Target, a DUF5659 domain-containing protein from Bacteria: MHTQPNKITFPTDNFQLACYLISEAIPLHSVDKANPRRVVFVFEESEQRKALTQKFLAYKALVEPHRFFSAQKDLKQLIYQNR
Starting nanobody, numbered straight along the chain: QVQLQESGGGLVQAGGSLRLSCAASGSSISSYYMGWYRQAPGKQRELVAHSSISGGTGYADSVKGRFTISRDNAKNTVYLQMNSLKPEDTAVYYCNARSGSSLFAGNDYWGQGTQVTVSS

A model of the two together, with the target as the first chain:
């Protein structure tokens, strides 16, 4: 029993997927901006994160629009906050 | 901030049913990713069932087809209907509510747990 639910991570450069995960309250672990032209969003791994990503990739995701728009705005702000 | 209180646990014979309730106060459950977890002695806490903010549900393979998660927004309560119970389902069951407080921090709120014991 060496692992906790939040120790493993899931990286993605898919901005829309990142917005969807944030809109469903999946927290970021970190953001990798080493390449400013390809920002990588790193999420905490969980069964919830896996299930949501599966729905997203299958074009079966449902969103609450205000939460999705807020997530998009917040992630864009995060991308540009150290210009 | 949400507070969670589980109820409905108890002793039941194998093949029986129980319904767990998770009464929430302080916030509406409509804003939370809700989940039921369980922890047996000496094992890690595992996700059993979940209900996403947008309305999707999911289940661990070990309970799929036997357990059902649902919400009653009027009572601000989440349920876990547990049918065809097996001794392997014996555990403390915890309700969890997840929200975002910032991009890098999810808030997890936990109930105190309710014991479910399934006898042969």
């Amino acid at each position: 029993m060496h692992t906790q639910p939040n120790k493993i991570t899931f990286p993605t450069d898919n901005f829309q997927l990142a917005c969807y995960l944030i809109s469903e309250a999946i927290p970021l672990h970190s953001v990798d901006k080493a390449n400013p032209r390809r920002v990588v969003f790193v999420f905490e791994e969980s069964e919830q994160r896996k299930a949501l990503t599966q729905k997203f990739l299958a074009y079966k995701a449902l969103v609450e629009p205000h939460r999705f728009f807020s997530a998009q705005k917040d992630l864009k702000q995060l991308i540009y906050q150290n210009r | 901030q949400v507070q969670l209180q589980e109820s409905g646990g108890g002793l039941v014979q194998a093949g029986g049913s129980l319904r767990l309730s998770c009464a929430a106060s302080g916030s509406s459950i409509s804003s939370y990713y809700m989940g039921w977890y369980r922890q047996a002695p000496g094992k890690q806490r595992e996700l059993v069932a979940h209900s996403s903010i947008s309305g999707g549900t999911g289940y661990a393979d070990s309970v799929k087809g036997r357990f059902t998660i649902s919400r009653d927004n009027a009572k601000n309560t989440v349920y876990l209907q547990m049918n065809s119970l097996k001794p392997e389902d014996t555990a403390v069951y915890y309700c969890n509510a997840r929200s975002g407080s910032s991009l890098f921090a999810g808030n997890d709120y936990w109930g105190q747990g309710t014991q479910v014991t399934v006898s042969s």

No laboratory measurements lie behind what follows; the structures and the binding effects alike are computational predictions.

## Trial 1: position 33

The first mutation is Y to T at position 33, in the nanobody's first binding loop (CDR1). In the starting design, which is our first reference, Y33 rests against the target's E24, Q48 and L52.

Sorry for my English, but I want to ask: after the Y to T mutation at position 33, is the binding to the target going down?

Prediction: Yes, it goes down, by a plain margin, and the reference stays as it was. The model doesn't settle on a trustworthy arrangement for T33, so its new contacts can't be read. A likely reason is size: threonine has no ring to cover the same three target residues.

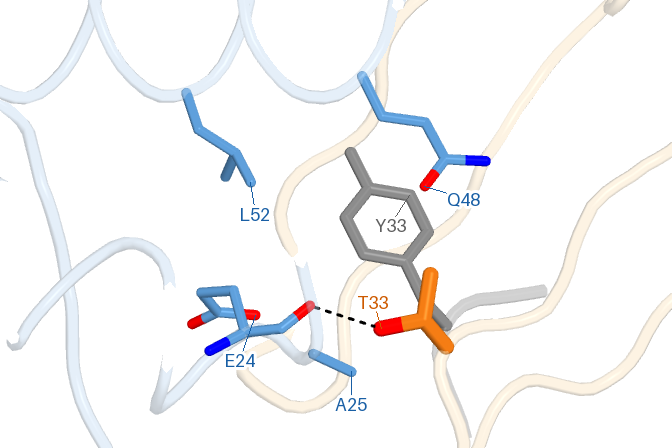
Y to T at position 33, with the old side chain in gray, the new one in orange and the target's E24, A25, Q48 and L52 in blue. Here and below, any dashes link polar atoms that lie close in one sampled model; the description keeps to bonds found in a majority of the models.

## Trial 2: positions 31, 52, 98 and 104

Four mutations arrive together: S to F at position 31, S to T at position 52, R to F at position 98 and F to I at position 104. In the reference, S31 grazes the target's R67 and S52 grazes E24. In the third loop (CDR3), R98 sits against A25, while F104 covers L28, H29, S30, V31 and L78.

Is this four-mutation variant a weaker or stronger partner for the target?

Prediction: Weaker, it appears, and by a lot, so none of the four is kept. No reliable contacts emerge for the new residues. Isoleucine at 104 gives up an aromatic ring, which may contribute, but the four effects can't be separated.

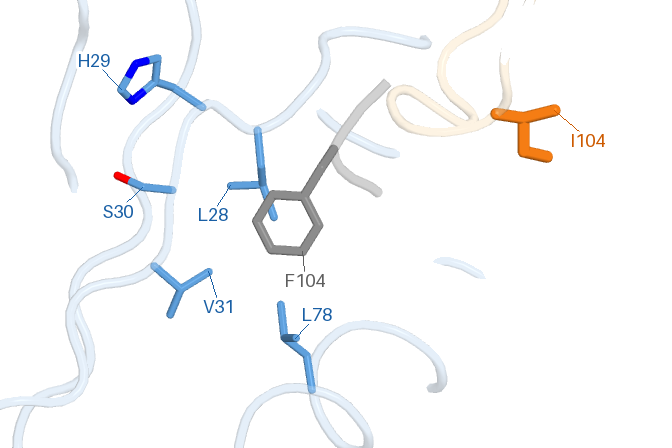
F to I at position 104, laid onto the earlier pose, near the target's L28, H29, S30, V31 and L78.

## Trial 3: position 104

Now F to N at position 104, alone. F104 in the reference lies over the target's L28, H29, S30, V31 and L78.

Would F to N at position 104 hurt how this binder sticks to the target?

Prediction: Yes, it's predicted to hurt, and badly; F104 stays. The model offers no dependable placement for N104. Asparagine is smaller and polar, probably a poor match for a spot lined by L28, V31 and L78.

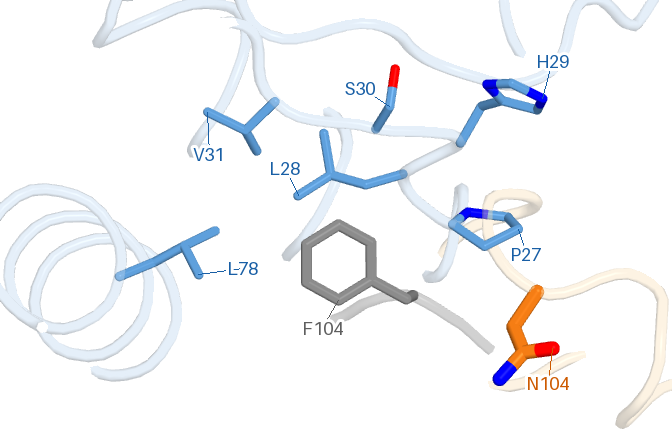
F to N at position 104, laid onto the earlier pose, near the target's P27, L28, H29, S30, V31 and L78.

## Trial 4: position 33

Back in CDR1, the mutation is Y to G at position 33. Y33 touches the target's E24, Q48 and L52.

True or false: Y to G at position 33 would boost the binder's affinity for the target.

Prediction: False; affinity goes down, plainly though not drastically, and Y33 remains in the reference. The contacts around G33 can't be read with confidence. Glycine has no side chain to offer those three target residues, which probably explains much of the loss.

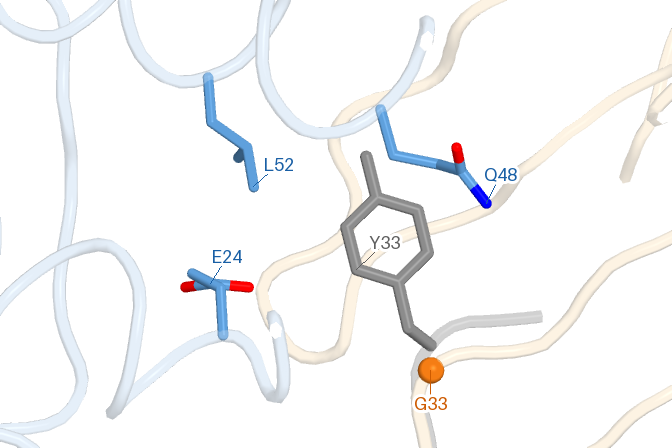
Y to G at position 33, near the target's E24, Q48 and L52.

## Trial 5: position 104

This one is F to E at position 104. The ring it replaces covers the target's L28, H29, S30, V31 and L78.

Tighter or looser binding after F to E at position 104?

Prediction: Looser, by a large margin, and the reference doesn't change. The variant's contacts are too uncertain to describe. Glutamate swaps a greasy ring for a negative charge, which likely sits badly beside L28, V31 and L78.

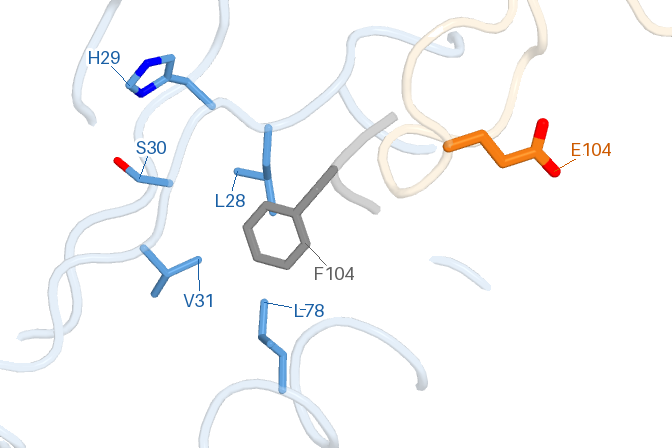
F to E at position 104, laid onto the earlier pose, near the target's L28, H29, S30, V31 and L78.

## Trial 6: position 98

The mutation is R to K at position 98, at the start of CDR3. R98 rests against the target's A25.

How does R to K at position 98 change affinity for the target?

Prediction: Probably lowers it, and steeply, so R98 stays. That is a surprising size for a swap that keeps the positive charge. One contact with A25 doesn't explain it, and the model gives no clear view of K98. All we can infer is that charge alone doesn't replace arginine here.

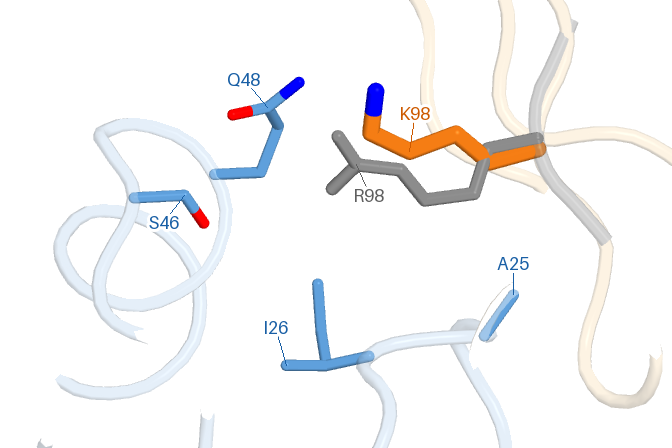
R to K at position 98, laid onto the earlier pose, near the target's A25, I26, S46 and Q48.

## Trial 7: positions 31, 52, 53 and 104

Four at once again: S to G at position 31, S to D at position 52, I to E at position 53 and F to Y at position 104. S31 and S52 only brush the target, at R67 and E24. I53, in the second loop (CDR2), hydrogen-bonds to E24 through its backbone and leans on E24 and R67. F104 covers L28, H29, S30, V31 and L78.

Sorry for my English, but I want to ask: after these four mutations, is the binding to the target going down?

Prediction: Yes, it goes down, a long way, and the reference is unchanged. None of the four new residues gets a dependable placement. D52 and E53 would both bring negative charge towards the target's E24, and like charges repel. That may matter, though no single mutation can be blamed.

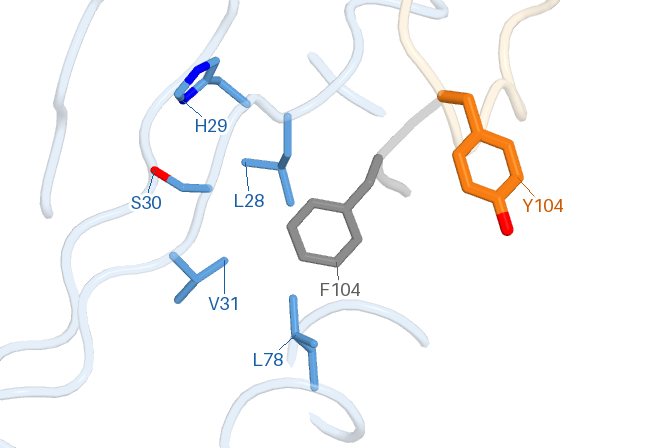
F to Y at position 104, laid onto the earlier pose, near the target's L28, H29, S30, V31 and L78.

## Trial 8: position 104

Here F to V at position 104 stands alone. F104 still spans the target's L28, H29, S30, V31 and L78.

Is the F to V variant at position 104 a weaker or stronger partner for the target?

Prediction: Weaker, it appears, and far weaker, so F104 is retained. The contacts of V104 remain unresolved. Valine is greasy too, which suggests that greasiness alone isn't enough; its smaller, ringless side chain probably covers too little.

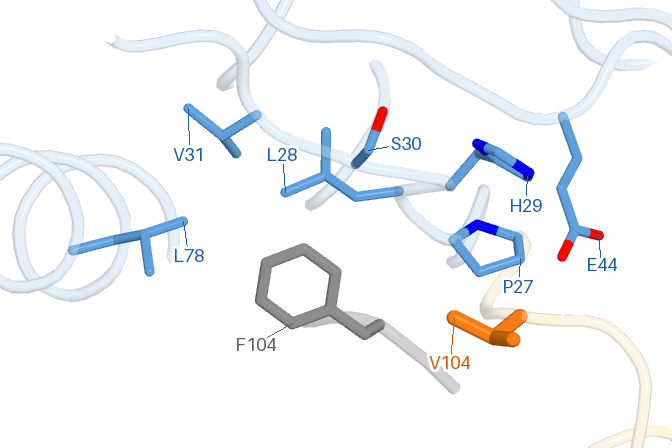
F to V at position 104, laid onto the earlier pose, near the target's P27, L28, H29, S30, V31, E44 and L78.

## Trial 9: position 104

Same position, new residue: F to P at position 104, replacing the ring over the target's L28, H29, S30, V31 and L78.

Would F to P at position 104 hurt how this binder sticks to the target?

Prediction: Yes, it's predicted to hurt, by a large margin, and the reference holds. The model can't place P104 convincingly. Proline is small and not aromatic, so it likely can't fill in for phenylalanine.

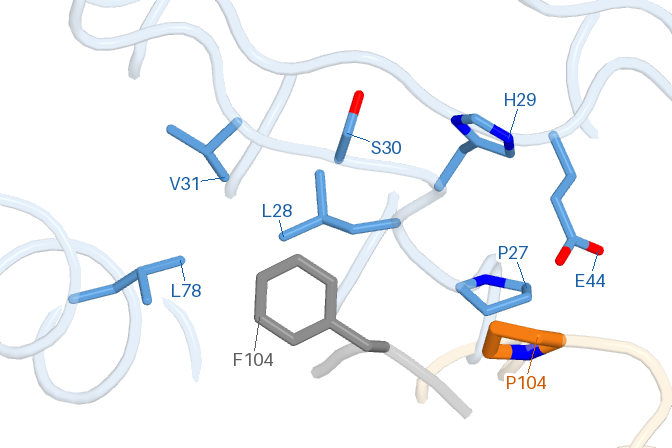
F to P at position 104, laid onto the earlier pose, near the target's P27, L28, H29, S30, V31, E44 and L78.

## Trial 10: positions 33, 53, 54 and 103

The set is Y to R at position 33, I to K at position 53, S to F at position 54 and L to E at position 103. Y33 touches the target's E24, Q48 and L52; I53 bonds to E24 through its backbone and leans on E24 and R67. S54 hydrogen-bonds to E24 and to the backbone of L62, and also touches V63. L103 sits among I22, D74, L75 and L78, with a backbone-to-backbone bond to L28.

True or false: these four mutations together would boost the binder's affinity for the target.

Prediction: False; affinity goes down sharply, and all four are dropped. No trustworthy new contacts can be listed. E103 would put a negative charge among greasy residues and near the acidic D74, a plausible problem, but the trial can't isolate it.

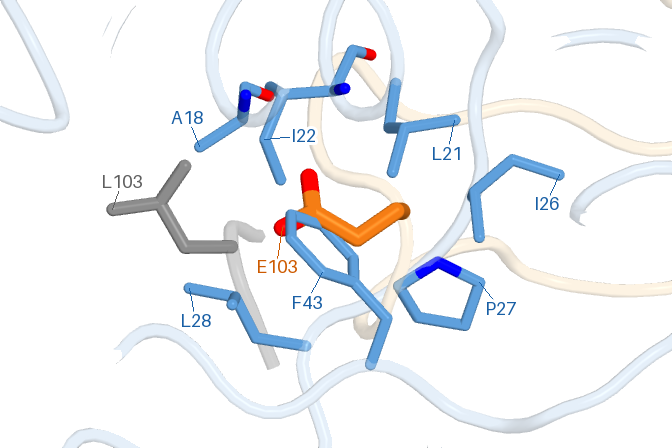
L to E at position 103, laid onto the earlier pose, near the target's A18, L21, I22, I26, P27, L28 and F43.

## Trial 11: position 106

Near the end of CDR3, the mutation is G to V at position 106. G106 does no more than graze the target's P27.

Tighter or looser binding after G to V at position 106?

Prediction: Tighter, by a large margin, so V106 joins the reference. V106 now sits firmly against P27, while S54 gives up its touch on V63. The likely reason is that valine offers P27 a greasy side chain where glycine had none.

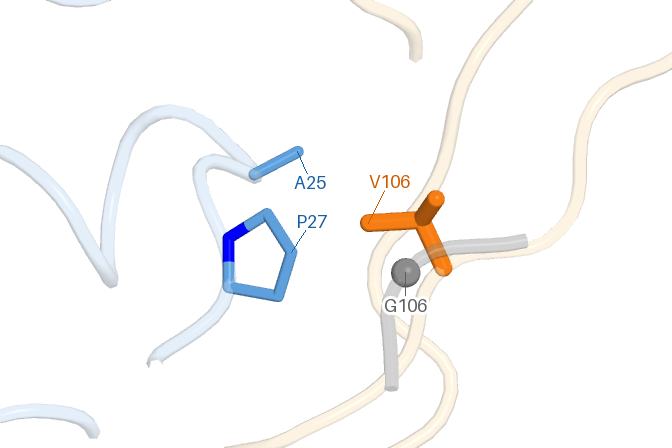
G to V at position 106, near the target's A25 and P27.

## Trial 12: position 53

With V106 in place, the next mutation is I to L at position 53. I53 makes a backbone hydrogen bond to the target's E24 and leans on E24 and R67.

How does I to L at position 53 change affinity for the target?

Prediction: Probably lowers it, and greatly, so I53 stays. L53 keeps the backbone bond and its contact with E24 but loses R67, and F104 lets go of V31. Leucine is as greasy as isoleucine and equal in size, so the difference is presumably one of shape. These modest losses don't fully account for so large a drop.

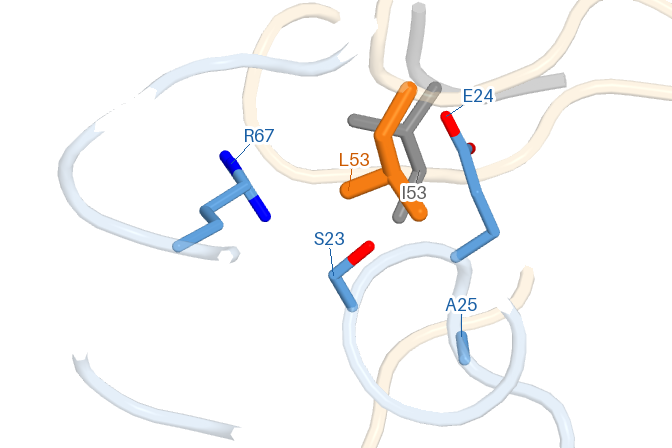
I to L at position 53, near the target's S23, E24, A25 and R67.

## Trial 13: positions 33, 52, 103 and 104

Four mutations: Y to F at position 33, S to D at position 52, L to G at position 103 and F to M at position 104. In the current reference, Y33 touches the target's Q48 and L52, and S52 grazes E24 and L52. L103 sits among I22, D74, L75 and L78 and pairs with L28 through the backbone; F104 covers L28, H29, S30, V31 and L78.

Sorry for my English, but I want to ask: after these four mutations, is the binding to the target going down?

Prediction: Yes, it goes down, heavily, and the reference keeps its residues. The new side chains have no reliable placement. G103 strips away a greasy side chain, which may be part of the trouble, but the shares can't be divided.

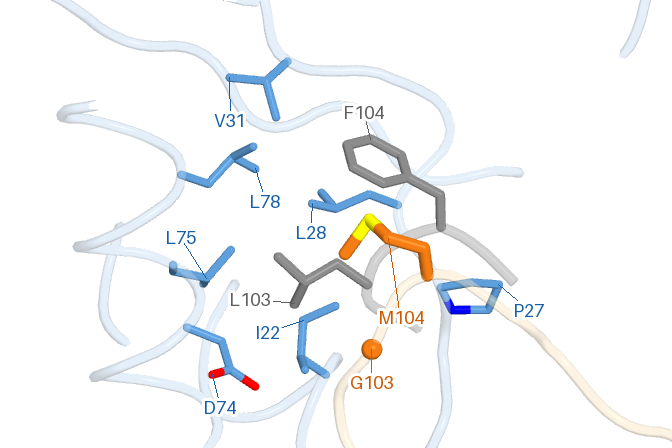
F to M at position 104 and L to G at position 103, laid onto the earlier pose, near the target's I22, P27, L28, V31, D74, L75 and L78.

## Trial 14: position 31

A single mutation in CDR1: S to D at position 31. S31 only brushes the target's R67.

Is the S to D variant at position 31 a weaker or stronger partner for the target?

Prediction: Stronger, it appears, by a plain margin, and D31 is carried forward. The contact itself looks much the same, still a light brush against R67. Aspartate is negative and arginine positive, so attraction between opposite charges is the likely gain.

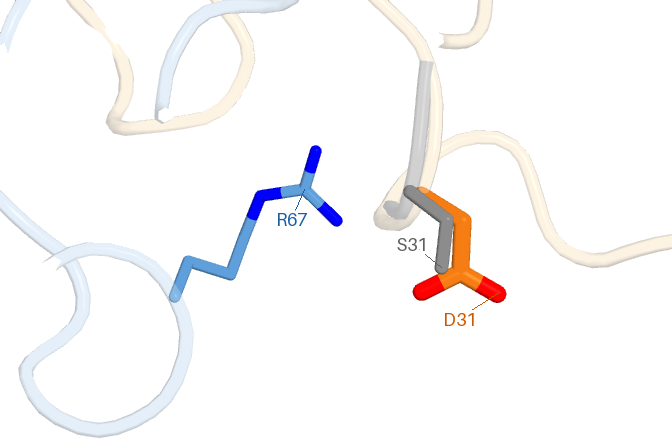
S to D at position 31, near the target's R67.

## Trial 15: positions 33, 52, 54 and 103

The reference now holds D31 and V106. Added to it are Y to S at position 33, S to R at position 52, S to N at position 54 and L to F at position 103. Y33 touches the target's E24, Q48 and L52, and S52 grazes E24 and L52. S54 hydrogen-bonds to E24 and to the backbone of L62, and meets V63. L103 sits among I22, D74, L75 and L78, with its backbone bond to L28.

Would these four mutations hurt how this binder sticks to the target?

Prediction: Yes, they're predicted to hurt, severely, and none is kept. The model leaves all four new residues without a clear position. Serine at 33 is again much smaller than tyrosine, a likely contributor, though not one this trial isolates.

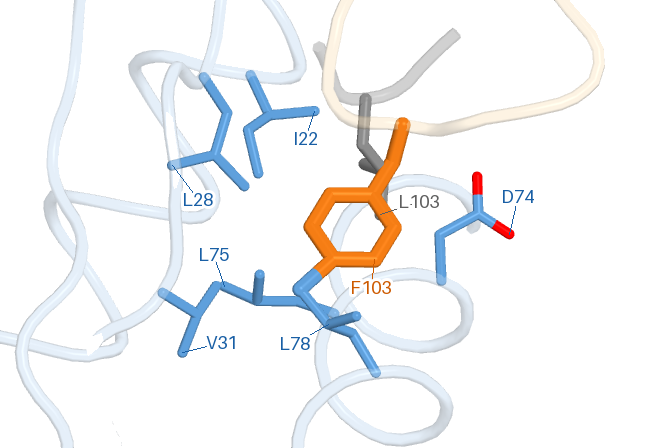
L to F at position 103, near the target's I22, L28, V31, D74, L75 and L78.

## Trial 16: positions 53, 57, 98 and 103

This set is I to V at position 53, T to K at position 57, R to G at position 98 and L to K at position 103. I53 bonds to the target's E24 and leans on E24 and R67; T57 grazes K55; R98 grazes A25 and Q48. L103 touches I22, D74, L75 and L78 and bonds to L28.

True or false: these four mutations together would boost the binder's affinity for the target.

Prediction: False; affinity goes down by a wide margin, and the reference stands. No new contacts can be trusted. K57 would face the target's K55, positive against positive, which may add to the loss without explaining all of it.

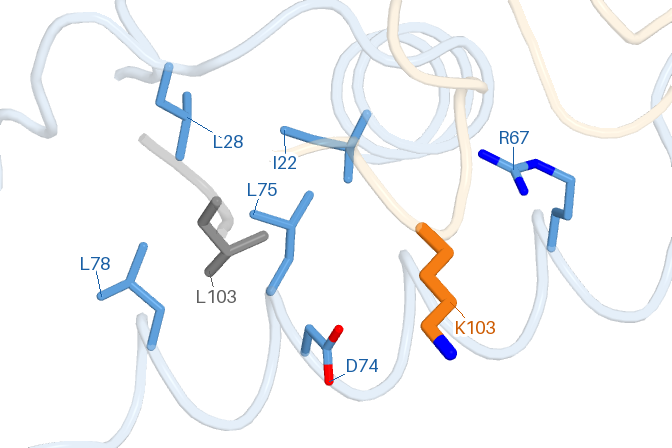
L to K at position 103, laid onto the earlier pose, near the target's I22, L28, R67, D74, L75 and L78.

## Trial 17: positions 52, 53, 103 and 104

Next come S to D at position 52, I to V at position 53, L to W at position 103 and F to W at position 104. S52 grazes the target's E24 and L52, and I53 holds E24 and R67. L103 touches I22, D74, L75 and L78 and bonds to L28, while F104 covers L28, H29, S30, V31 and L78.

Tighter or looser binding after these four mutations?

Prediction: Looser, by a large margin, so all four are left behind. The variant's interface can't be read reliably. Tryptophan is greasy and aromatic but bulkier than either residue it replaces, so crowding is possible, though unproven in a mixed set.

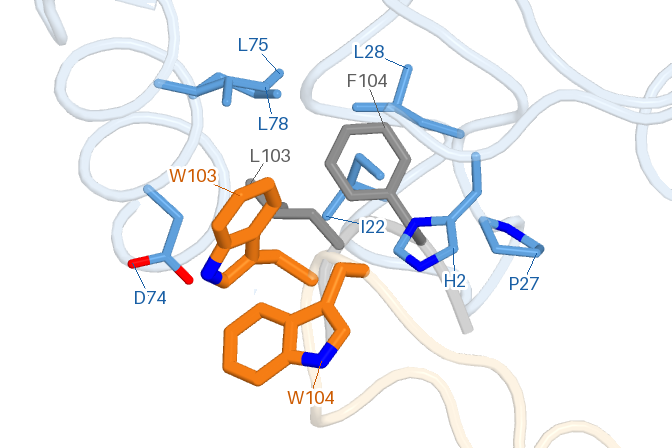
L to W at position 103 and F to W at position 104, laid onto the earlier pose, near the target's H2, I22, P27, L28, D74, L75 and L78.

## Trial 18: position 103

L to K at position 103 now comes alone. L103 sits among the target's I22, D74, L75 and L78 and shares a backbone bond with L28.

How does L to K at position 103 change affinity for the target?

Prediction: Probably lowers it, by a great deal, and L103 stays. K103 holds no lasting contact with the target. F104 shifts too, gaining I22 and D74 but losing H29, S30 and V31, while R98 settles on A25. A positive charge is likely a poor guest among greasy residues, even with acidic D74 close by.

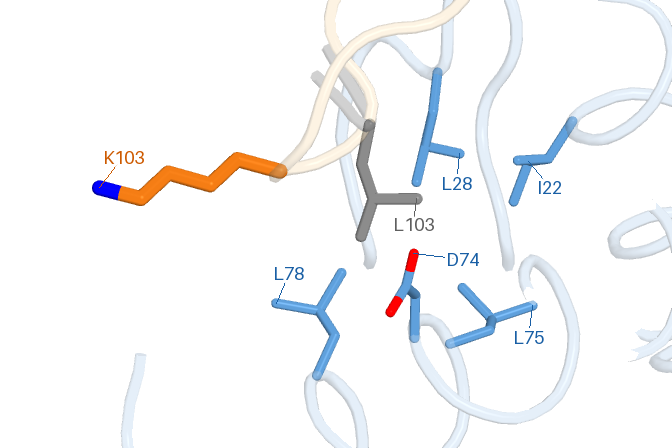
L to K at position 103, near the target's I22, L28, D74, L75 and L78.

## Trial 19: positions 56, 100, 102 and 106

The mutations are G to S at position 56, G to A at position 100, S to T at position 102 and V to T at position 106. G56 and S102 have no lasting contact with the target, G100 grazes A25, and V106 rests on P27.

Sorry for my English, but I want to ask: after these four mutations, is the binding to the target going down?

Prediction: No, it goes up instead, by a plain margin, and all four enter the reference. S56 now brushes Y20 and K55, A100 sits against A25, and T106 keeps P27. T102 still touches nothing steadily. S52 gains a hydrogen bond to E24, while L103 loses L75. A100's added bulk may help at A25, but the credit can't be assigned to any one mutation.

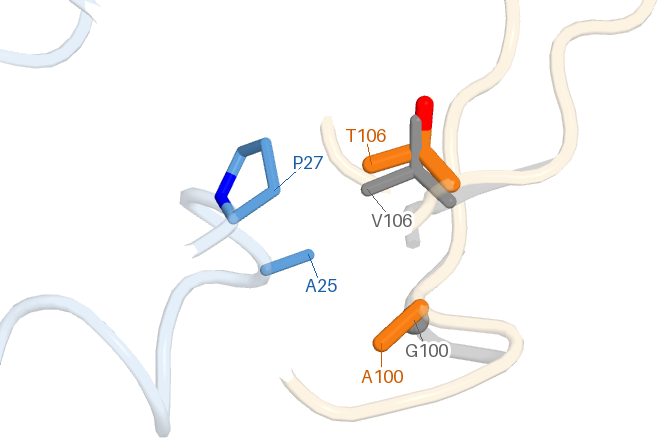
V to T at position 106 and G to A at position 100, near the target's A25 and P27.

## The final design

The last reference is the best design overall, predicted to bind far better than the start. It carries D31, S56, A100, T102 and T106: QVQLQESGGGLVQAGGSLRLSCAASGSSISDYYMGWYRQAPGKQRELVAHSSISGSTGYADSVKGRFTISRDNAKNTVYLQMNSLKPEDTAVYYCNARSASTLFATNDYWGQGTQVTVSS

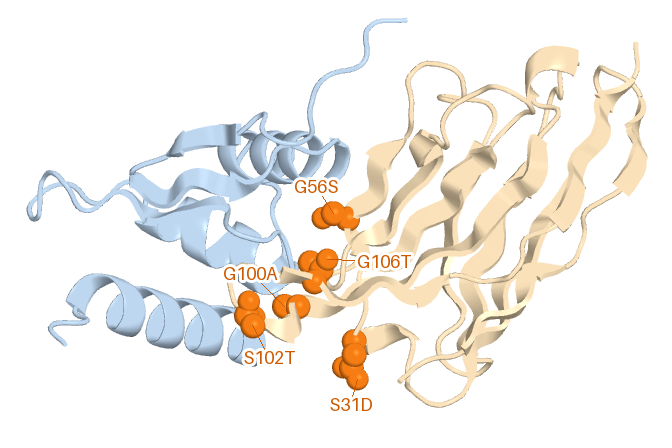
The whole final complex, with the target in pale blue, the binder in pale orange and the side chains that differ from the start as orange spheres.

## What this target wants from a binder

The predictions favor a greasy, well-filled CDR3. Position 104 wants phenylalanine, over the target's L28, H29, S30, V31 and L78: N, E, V and P each fail there alone, and I, Y, M and W fail only in mixed sets, so those four are less certain. Position 103 wants leucine near I22 and D74. Lysine clearly fails, while E, G, F and W were only seen in company.

At position 33, keep tyrosine against E24, Q48 and L52; T and G are both too small. Position 53 favors isoleucine, since even leucine costs a lot. Serine at 54 bonds to E24 and L62, and its replacements were never tested alone. Arginine at 98 is worth keeping, though the contacts don't say why.

The gains come at the edges. Position 106 wants a side chain, not glycine, against P27; valine helps by itself, and threonine holds the same contact. Position 31 favors a negative charge near R67, and in the final model D31 also hydrogen-bonds to R67 through its backbone. Alanine at 100 looks compatible with A25, but its own share is unknown.

What to avoid, then, is charge in the greasy patch under 103 and 104, and small residues at 33. Extra negative charge near E24 is a reasonable worry too, though only mixed sets hint at it.